# Nanobody variants against a DUF1080 domain-containing protein

The target is a DUF1080 domain-containing protein from Verrucomicrobiota.

Target sequence: MALGLSLLSPSAAPAADGKASDAAGTWTWTVPGRNGGPERKSTLKLAVDGEKLTGKVTSPGRGGNGTPTETAIEDGKIKDGEVSFKVNREFNGNKFIAAYKGKLEGDSIKGKIEIERDGEKQSRDWEAKREVEKKP

Starting nanobody, numbered sequentially rather than by an antibody scheme: EVQLVESGGGLVQPGRSLTLSCAASGFTVSTATVGWYRQAPGKQRELVAAILGRRIKYADSVKGRFTISRDNAKNSIYLQMNSLRPEDTALYYCAAIDMLSDAEYWGQGTQVTVSS

The predicted pose of the binder on its target:
Amino acid sequence: MALGLSLLSPSAAPAADGKASDAAGTWTWTVPGRNGGPERKSTLKLAVDGEKLTGKVTSPGRGGNGTPTETAIEDGKIKDGEVSFKVNREFNGNKFIAAYKGKLEGDSIKGKIEIERDGEKQSRDWEAKREVEKKP
Amino acid sequence: EVQLVESGGGLVQPGRSLTLSCAASGFTVSTATVGWYRQAPGKQRELVAAILGRRIKYADSVKGRFTISRDNAKNSIYLQMNSLRPEDTALYYCAAIDMLSDAEYWGQGTQVTVSS
């Protein structure tokens, strides 16, 4: 098939200017402290391979436990500045999937987290900030 | 400001019943994992009962005797405790965890004492 001409035409999107690679790195968002105590953070580490994202989310310990939990992301994608991935979560033996979607704009990913269990959907706004090295 | 306020504790005789209430303010219990935990003197805090969506989990020691429920209109969580035993004596805490934000909230506890 001499398909090199027409099938390659739309593939020259500006993603080559580094937008997909801009998803790589460490991202954080704030988790409220227990009973208004010191805030805590969740951390997302992303690696990029083309339009695929891999990485892990580190979440604070729960129920008075101090041990953070790391979970690999699944179905990670980056396309046209849109980031999406899923995280398998568990609490008290109950498993659920949290779906993250957001738009990458500079040092922010702004979007939503969605959970669906037993046919019921719930969502919340989500914003992650890039964790950058501190500058003098 | 988020608050969880437990009430309904007290001194009761073995075999009797007691209902604990937990009133929440500053967040919605319907979107959270909610539950009751207890801590007896000299022991670790343990799960008693929890609700996540339609799923309910009970500690083995309370199955068949305790019932957790949620009233979304009153933003409240309840624990009906039947057939109480001396080993149920503990400080009972209400807790809520927002599964979307990972926010975690605990009440200050209500004392339940089961004694002759």
């Amino acid at each position: 098939m001499a398909l090199g001409l027409s099938l390659l035409s739309p593939s020259a999107a500006p993603a080559a200017d580094g937008k997909a690679s801009d998803a790589a790195g460490t991202w954080t968002w704030t988790v409220p402290g227990r009973n208004g105590g010191p805030e805590r953070k969740s951390t997302l580490k992303l690696a990029v391979d083309g339009e695929k994202l891999t990485g892990k989310v580190t979440s604070p310990g729960r129920g008075g436990n101090g041990t953070p939990t790391e979970t690999a992301i699944e179905d990670g994608k980056i396309k046209d500045g849109e980031v999406s991935f899923k995280v398998n979560r568990e609490f008290n033996g109950n498993k659920f999937i949290a779906a993250y979607k957001g738009k990458l704009e500079g040092d922010s990913i702004k979007g939503k987290i969605e959970i669906e269990r037993d046919g019921e959907k719930q969502s919340r706004d989500w914003e992650a900030k890039r964790e950058v090295e501190k500058k003098p | 400001e988020v608050q969880l306020v437990e009430s309904g504790g007290g001194l009761v005789q073995p075999g009797r019943s007691l209902t604990l209430s937990c009133a929440a303010s500053g967040f919605t219990v319907s979107t959270a994992t909610v539950g009751w935990y207890r801590q007896a003197p000299g022991k670790q805090r343990e799960l008693v009962a929890a609700i996540l969506g339609r799923r309910i989990k009970y500690a083995d020691s309370v199955k068949g005797r305790f019932t957790i429920s949620r009233d979304n209109a009153k933003n409240s969580i309840y624990l009906q405790m039947n057939s109480l035993r001396p080993e149920d004596t503990a400080l009972y805490y209400c807790a809520a965890i927002d599964m979307l934000s990972d926010a975690e909230y605990w009440g200050q506890g209500t004392q339940v004492t089961v004694s002759s």

All structures and binding changes here are computed predictions, with nothing measured in the lab.

## Trial 1: G53->P

What happens when proline replaces G53, a residue in the binder's CDR2 that only grazes the target's R117?

The mutation is predicted to destabilize the complex, so the starting sequence remains the working design. The variant has no reliable pose from which to read contacts. Proline may prevent a backbone shape that the more flexible glycine allows.

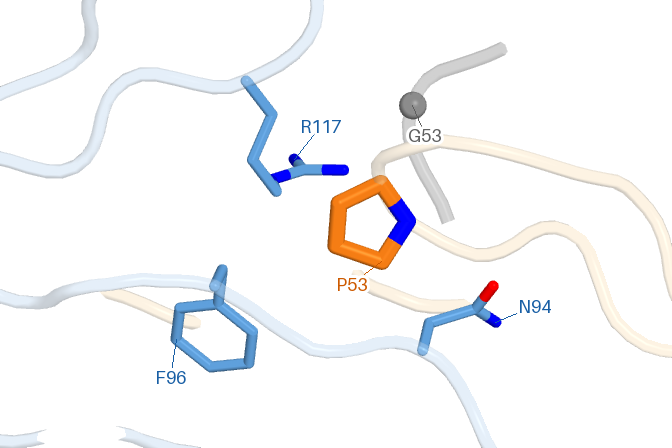
G53->P laid onto the earlier pose, with the old residue in gray, the new one in orange and target residues N94, F96 and R117 in blue. Throughout, dashed lines are the polar contacts of just the one model drawn; a bond that most other predictions lack is treated as absent in the text.

## Trial 2: T31->N/M99->P

The binder's T31 in CDR1 brushes target Q122, while its M99 in CDR3 rests against target F91 and F96. How do asparagine at 31 and proline at 99 compare?

Predicted stability is about the same, and neither mutation is kept. N31 still only brushes the target's Q122, while P99 keeps both phenylalanine contacts and adds target I115. Its nonpolar ring seems an adequate substitute for methionine on this hydrophobic patch.

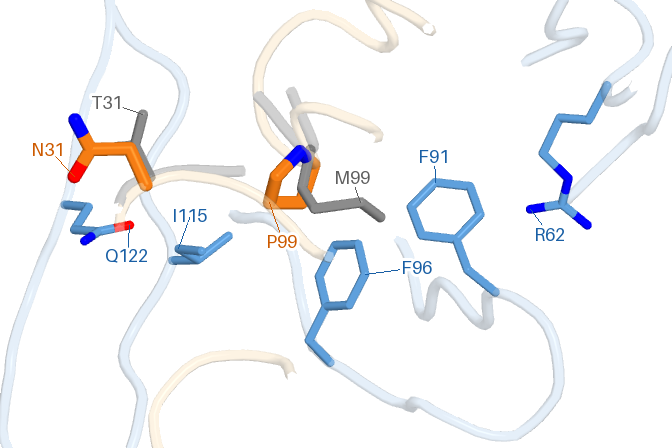
T31->N/M99->P with target residues R62, F91, F96, I115 and Q122.

## Trial 3: L100->N

In CDR3, L100 lies across the target's strand residues I113, I115, Q122, S123 and R124. What does asparagine do in its place?

It is predicted to destabilize the complex, and leucine stays. The variant's placement is too uncertain to assign contacts. Asparagine is close to leucine in size, so the likely problem is polarity: two isoleucine side chains offer an amide no hydrogen bonds to replace those it makes with water.

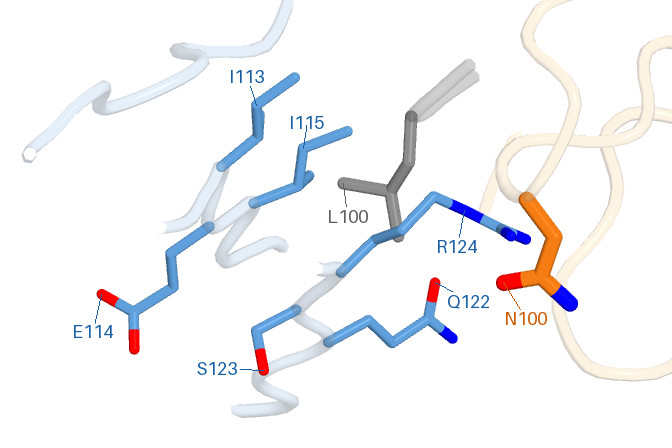
L100->N laid onto the earlier pose, near target residues I113, I115, Q122, S123 and R124.

## Trial 4: L52->I/D102->K

L52 in CDR2 contacts target N94 and R117. D102 in CDR3 touches target V31, hydrogen bonds through its backbone to target R40, and forms salt bridges with target R62 and R89. What follows from isoleucine at 52 and lysine at 102?

Together they are predicted to destabilize the complex, and both are dropped. No dependable pose emerges. Placing a positive charge beside two arginines is a plausible cause, although the different branching of isoleucine could also contribute.

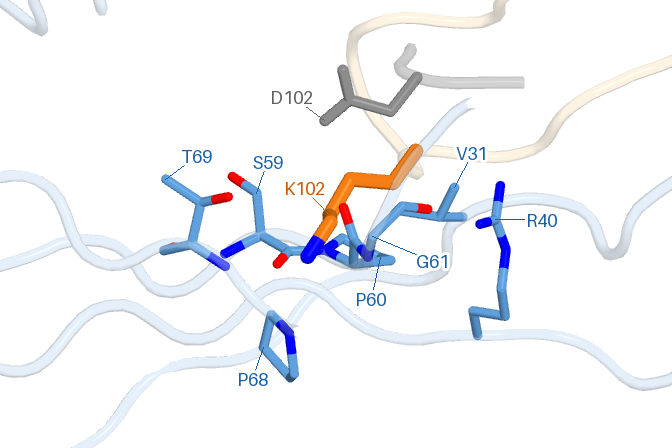
D102->K laid onto the earlier pose, near target residues V31, R40, S59, P60 and T69.

## Trial 5: S101->D

S101 in CDR3 sits against the target's R124. How does the design respond to aspartate here?

The prediction is a destabilized complex with no trustworthy pose, so serine is retained. An acid beside an arginine might look attractive, but the binder already has D98 and D102 close by in the loop. Another carboxylate may crowd those charges or simply lack room.

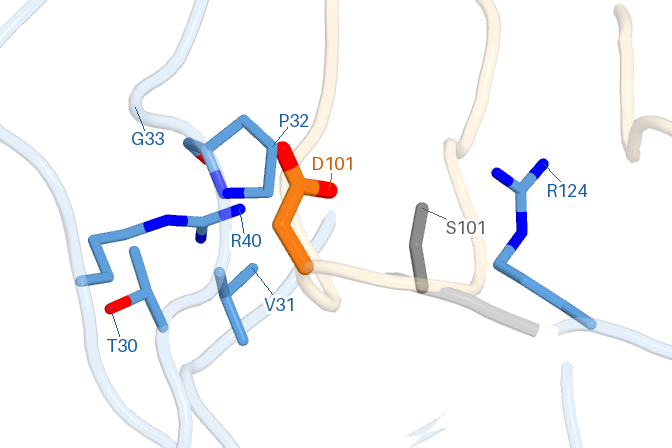
S101->D laid onto the earlier pose, near target residues V31, P32, R40 and R124.

## Trial 6: Y105->S

At the end of CDR3, Y105 makes only glancing contact with target P32 and N35. What is the effect of shrinking it to serine?

The complex is predicted to be about as stable as before, and the working design keeps tyrosine. S105 retains only a faint contact with target N35, which suggests that the aromatic ring contributes little in this design.

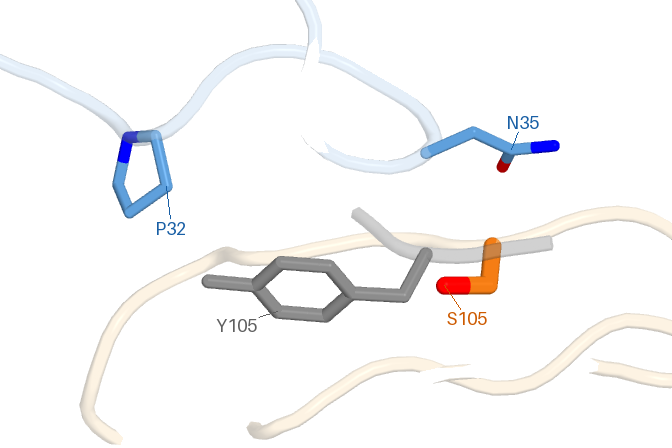
Y105->S beside target residues P32 and N35.

## Trial 7: E104->T

E104 in CDR3 lies against target R34 and R62, forming a salt bridge with the former. It also hydrogen bonds to the target's backbone at G63 and, through its own backbone, at N35. What if it becomes threonine?

This mutation is predicted to destabilize the complex and is set aside. Its contacts cannot be modelled with confidence. Threonine is shorter and uncharged, so it probably cannot match glutamate's reach into these arginine-bearing loops.

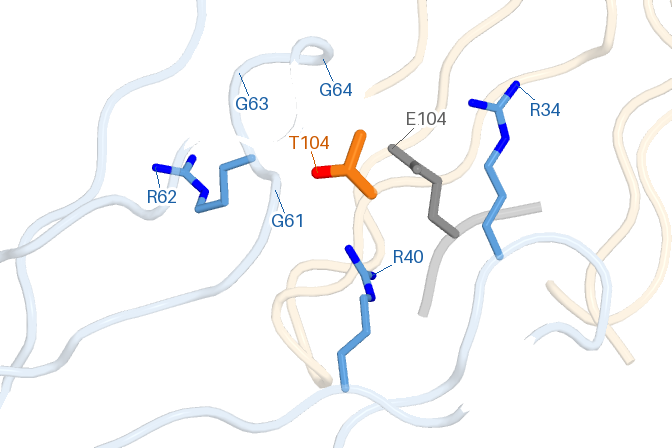
E104->T with target residues R34, R40, R62, G63 and G64.

## Trial 8: T31->Q

The binder's T31 is just within reach of target Q122. Does the longer side chain of glutamine make a difference?

Predicted stability hardly moves, and threonine stays. Q31 makes the same marginal contact with the target. Together with the earlier asparagine variant, this suggests a rim position that accepts various polar side chains.

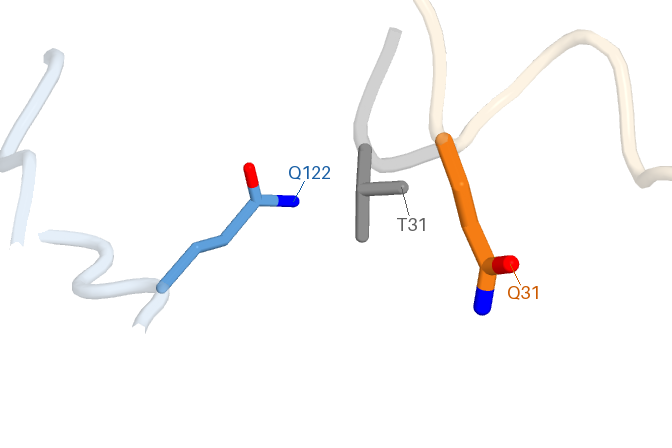
T31->Q beside target residue Q122.

## Trial 9: S30->T

S30 in CDR1 has no consistent contact with the target. What comes of changing it to threonine?

The change is predicted to be neutral and is not carried forward. T30 likewise finds no steady partner. Elsewhere, binder R55 gains a hydrogen bond to target N94, and binder L52 loses contact with target R117. These shifts may offset each other or be too minor to matter.

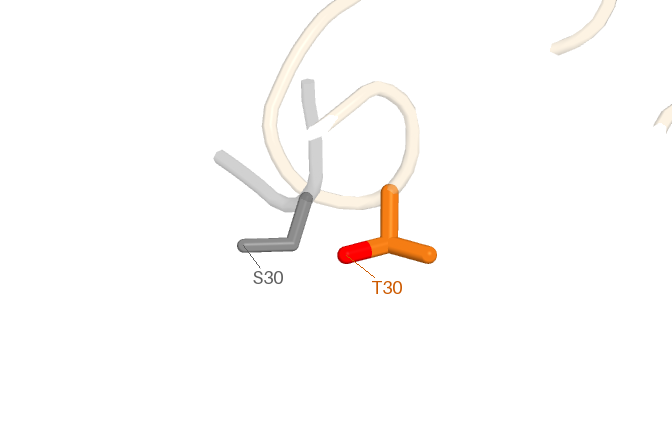
S30->T, with no target residue close enough to be drawn.

## Trial 10: G53->A/E104->R

The binder's G53 skims target R117, and its E104 engages target R34, N35, R62 and G63. How does the design fare with alanine at 53 and arginine at 104?

The pair is predicted to destabilize the complex, leaving the working design unchanged. There is no reliable pose to inspect. Arginine at 104 would plausibly repel the target's R34 and R62, but alanine may also strain CDR2, and the two effects cannot be separated.

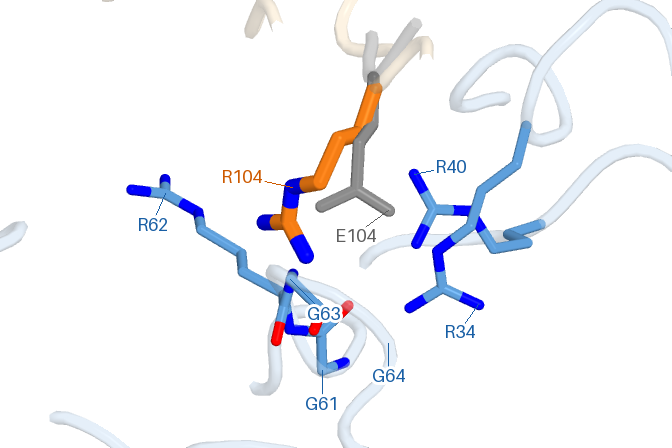
E104->R laid onto the earlier pose, near target residues R34, R40, R62, G63 and G64.

## Trial 11: D98->E

D98 in CDR3 forms a salt bridge with the target's R124. What happens when it is lengthened to glutamate?

No real change in stability is predicted, so aspartate remains. E98 forms the same salt bridge. The charge is preserved, and the flexible arginine can presumably accommodate either length.

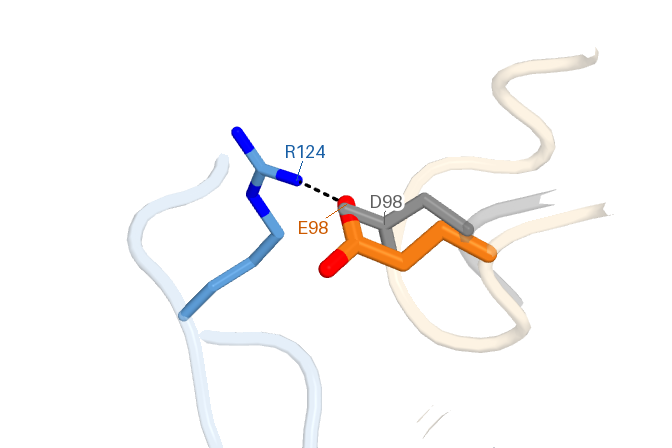
D98->E beside target residue R124.

## Trial 12: A50->V/D102->I

A50 in CDR2 lightly touches target N92, while binder D102 pairs with target R62 and R89 and contacts target V31 and R40. What do valine at 50 and isoleucine at 102 bring?

They are predicted to destabilize the complex, and neither is adopted. The variant cannot be placed confidently. Isoleucine cannot form salt bridges, so losing the acid would explain both this result and the lysine variant's. Each comes with a second mutation, however, and the added bulk at 50 may matter here.

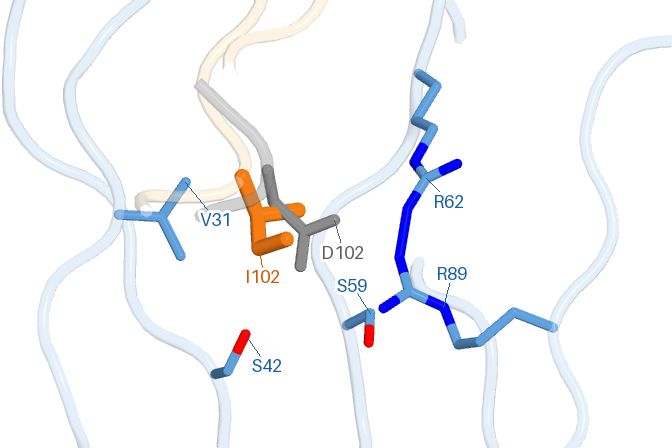
D102->I laid onto the earlier pose, near target residues V31, S42, S59, R62 and R89.

## Trial 13: M99->Y/E104->W

The binder's M99 leans on target F91 and F96, and its E104 links the target loops that carry R34 and R62. How do tyrosine at 99 and tryptophan at 104 suit these sites?

A destabilized complex is predicted, and both mutations are discarded. With the pose unresolved, the cause is uncertain. Tryptophan removes the negative charge, as do the other replacements tried at 104, and either ring could be too bulky for its site.

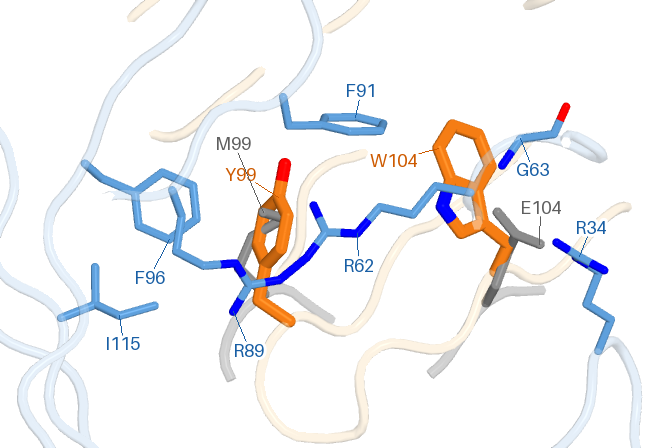
M99->Y/E104->W laid onto the earlier pose, near target residues R34, R62, G63, F91, F96 and I115.

## Trial 14: Y105->L

The binder's Y105 only skirts target P32 and N35. What changes with leucine there?

Stability is predicted to stay about level, and the mutation is not kept. L105 sits more firmly against target N35, while binder E104 loses its hydrogen bond to the backbone of target G63. With tyrosine, serine and leucine faring alike, the side chain at 105 appears to matter little.

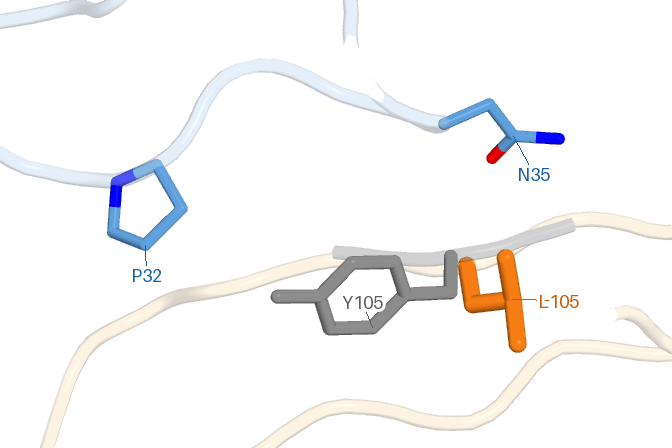
Y105->L beside target residues P32 and N35.

## Trial 15: I97->Y/M99->L

In CDR3, I97 touches target R62 and F91, and M99 touches target F91 and F96. What is the result of tyrosine at 97 with leucine at 99?

The pair is predicted to stabilize the complex, and both mutations enter the working design. Y97 keeps isoleucine's contacts, reaches target F96 and hydrogen bonds to target R62. L99 contacts target F96 and I115, giving up F91.

Elsewhere, binder V2 gains a backbone-to-backbone hydrogen bond with target N35, and binder D102 now touches and hydrogen bonds to target S59. The binder's L52 and A103 lose their contacts with target R117 and P32, respectively, and its E104 loses the salt bridge to target R34. Tyrosine plausibly suits a site where aromatic rings meet an arginine, but neither mutation can be credited alone.

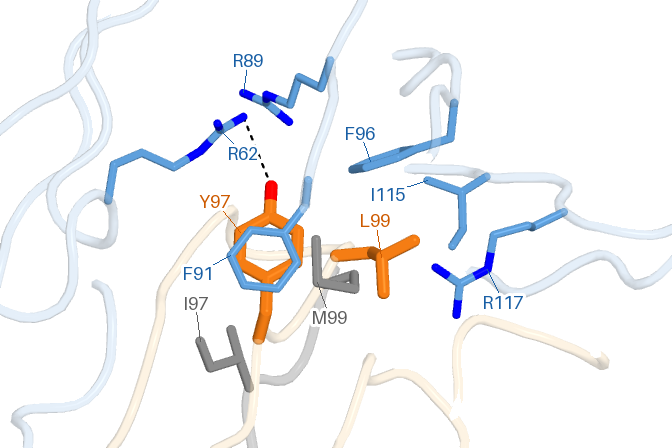
I97->Y/M99->L with target residues R62, R89, F91, F96, I115 and R117.

## Trial 16: R55->K/Y97->M

In the working design, R55 in CDR2 just grazes target D118. Binder Y97 lies against target R62, F91 and F96 and hydrogen bonds to that arginine. What if they become lysine and methionine, respectively?

These mutations are predicted to destabilize the complex, so R55 and Y97 stay. K55 keeps the faint contact with target D118. M97 still touches target R62 and F91, but lacks the hydrogen bond and the contact with F96. The links from binder V2 to target N35 and from binder D102 to target S59 also disappear. The losses point toward a role for tyrosine, although an effect from position 55 cannot be excluded.

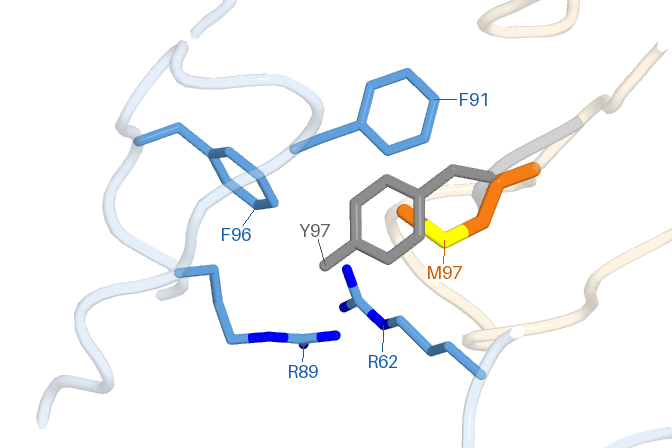
Y97->M with target residues R62, R89, F91 and F96.

## Trial 17: L100->F

The binder's L100 now rests on target I113, I115, S123 and R124. How does phenylalanine compare?

It is predicted to stabilize the complex and joins the working design. F100 holds all those contacts and also reaches target Q122. The broader nonpolar ring probably covers this strand surface more fully, a reading that also fits the poorer result with polar asparagine.

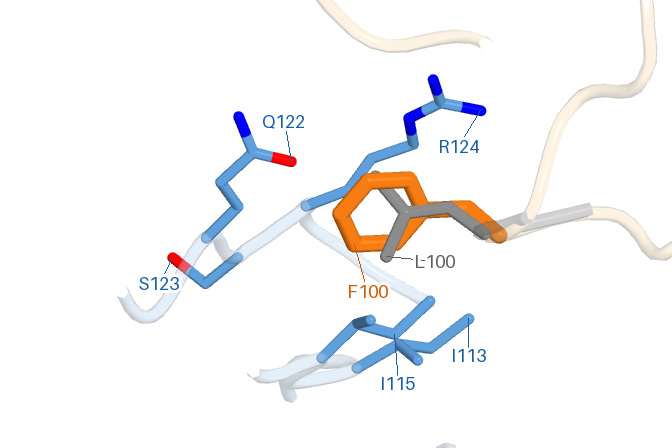
L100->F with target residues I113, I115, Q122, S123 and R124.

## Trial 18: T33->D

T33 in CDR1 sits against the target's F91. What does aspartate do at this position?

The complex is predicted to be stabilized, and the mutation is carried forward. D33 keeps the contact and adds a salt bridge with target R117. In CDR2, L52 gains contacts with target F91 and N92, and R55 forms a salt bridge with target D118. The new charge pair at 33 is the likely source of the gain, perhaps helped by a closer fit of CDR2.

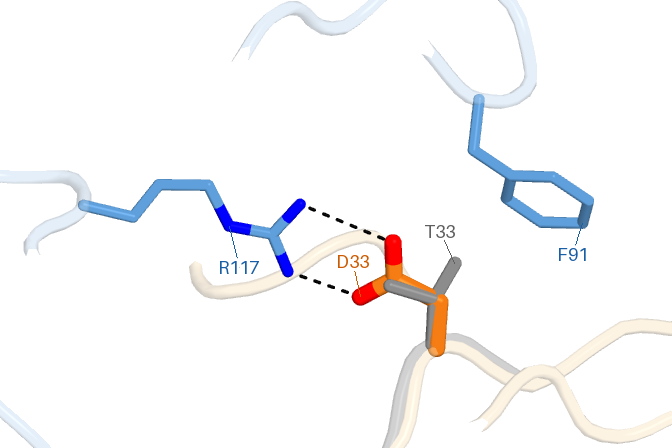
T33->D with target residues F91 and R117.

## The resulting design

The best design in the series carries T33->D/I97->Y/M99->L/L100->F. It is predicted to form a far more stable complex than the starting nanobody, though confidence in the modelled interface is moderate.

Final sequence: EVQLVESGGGLVQPGRSLTLSCAASGFTVSTADVGWYRQAPGKQRELVAAILGRRIKYADSVKGRFTISRDNAKNSIYLQMNSLRPEDTALYYCAAYDLFSDAEYWGQGTQVTVSS

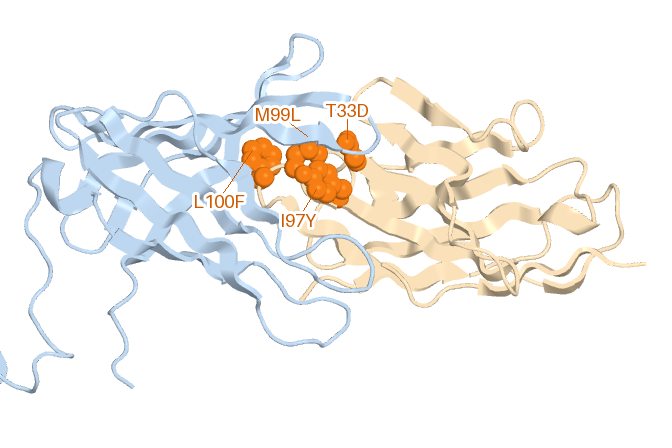
The whole final complex, with the target in pale blue, the binder in pale orange and the side chains that differ from the start as orange spheres.

## What does this target want from a binder?

The predictions favor a CDR3 that covers the target's hydrophobic strand residues F91, F96, I113 and I115. In the binder, that means phenylalanine at 100 and the combination of tyrosine at 97 with leucine at 99, where the tyrosine also hydrogen bonds to target R62.

They also favor acids placed to meet the surrounding arginines. Binder D33 pairs with target R117, either acid at binder position 98 with target R124, and binder D102 with target R62 and R89. Glutamate is preferred at binder position 104, perhaps as much for its reach and hydrogen bonding as for its charge, since the final design lacks its salt bridge to target R34.

Binder positions 30, 31 and 105 appear tolerant of the substitutions tried. The predictions argue against proline at 53, asparagine at 100, an extra acid at 101 and threonine at 104. On the weaker evidence of paired mutations, they also disfavor positive or bulky hydrophobic side chains at 102 and 104.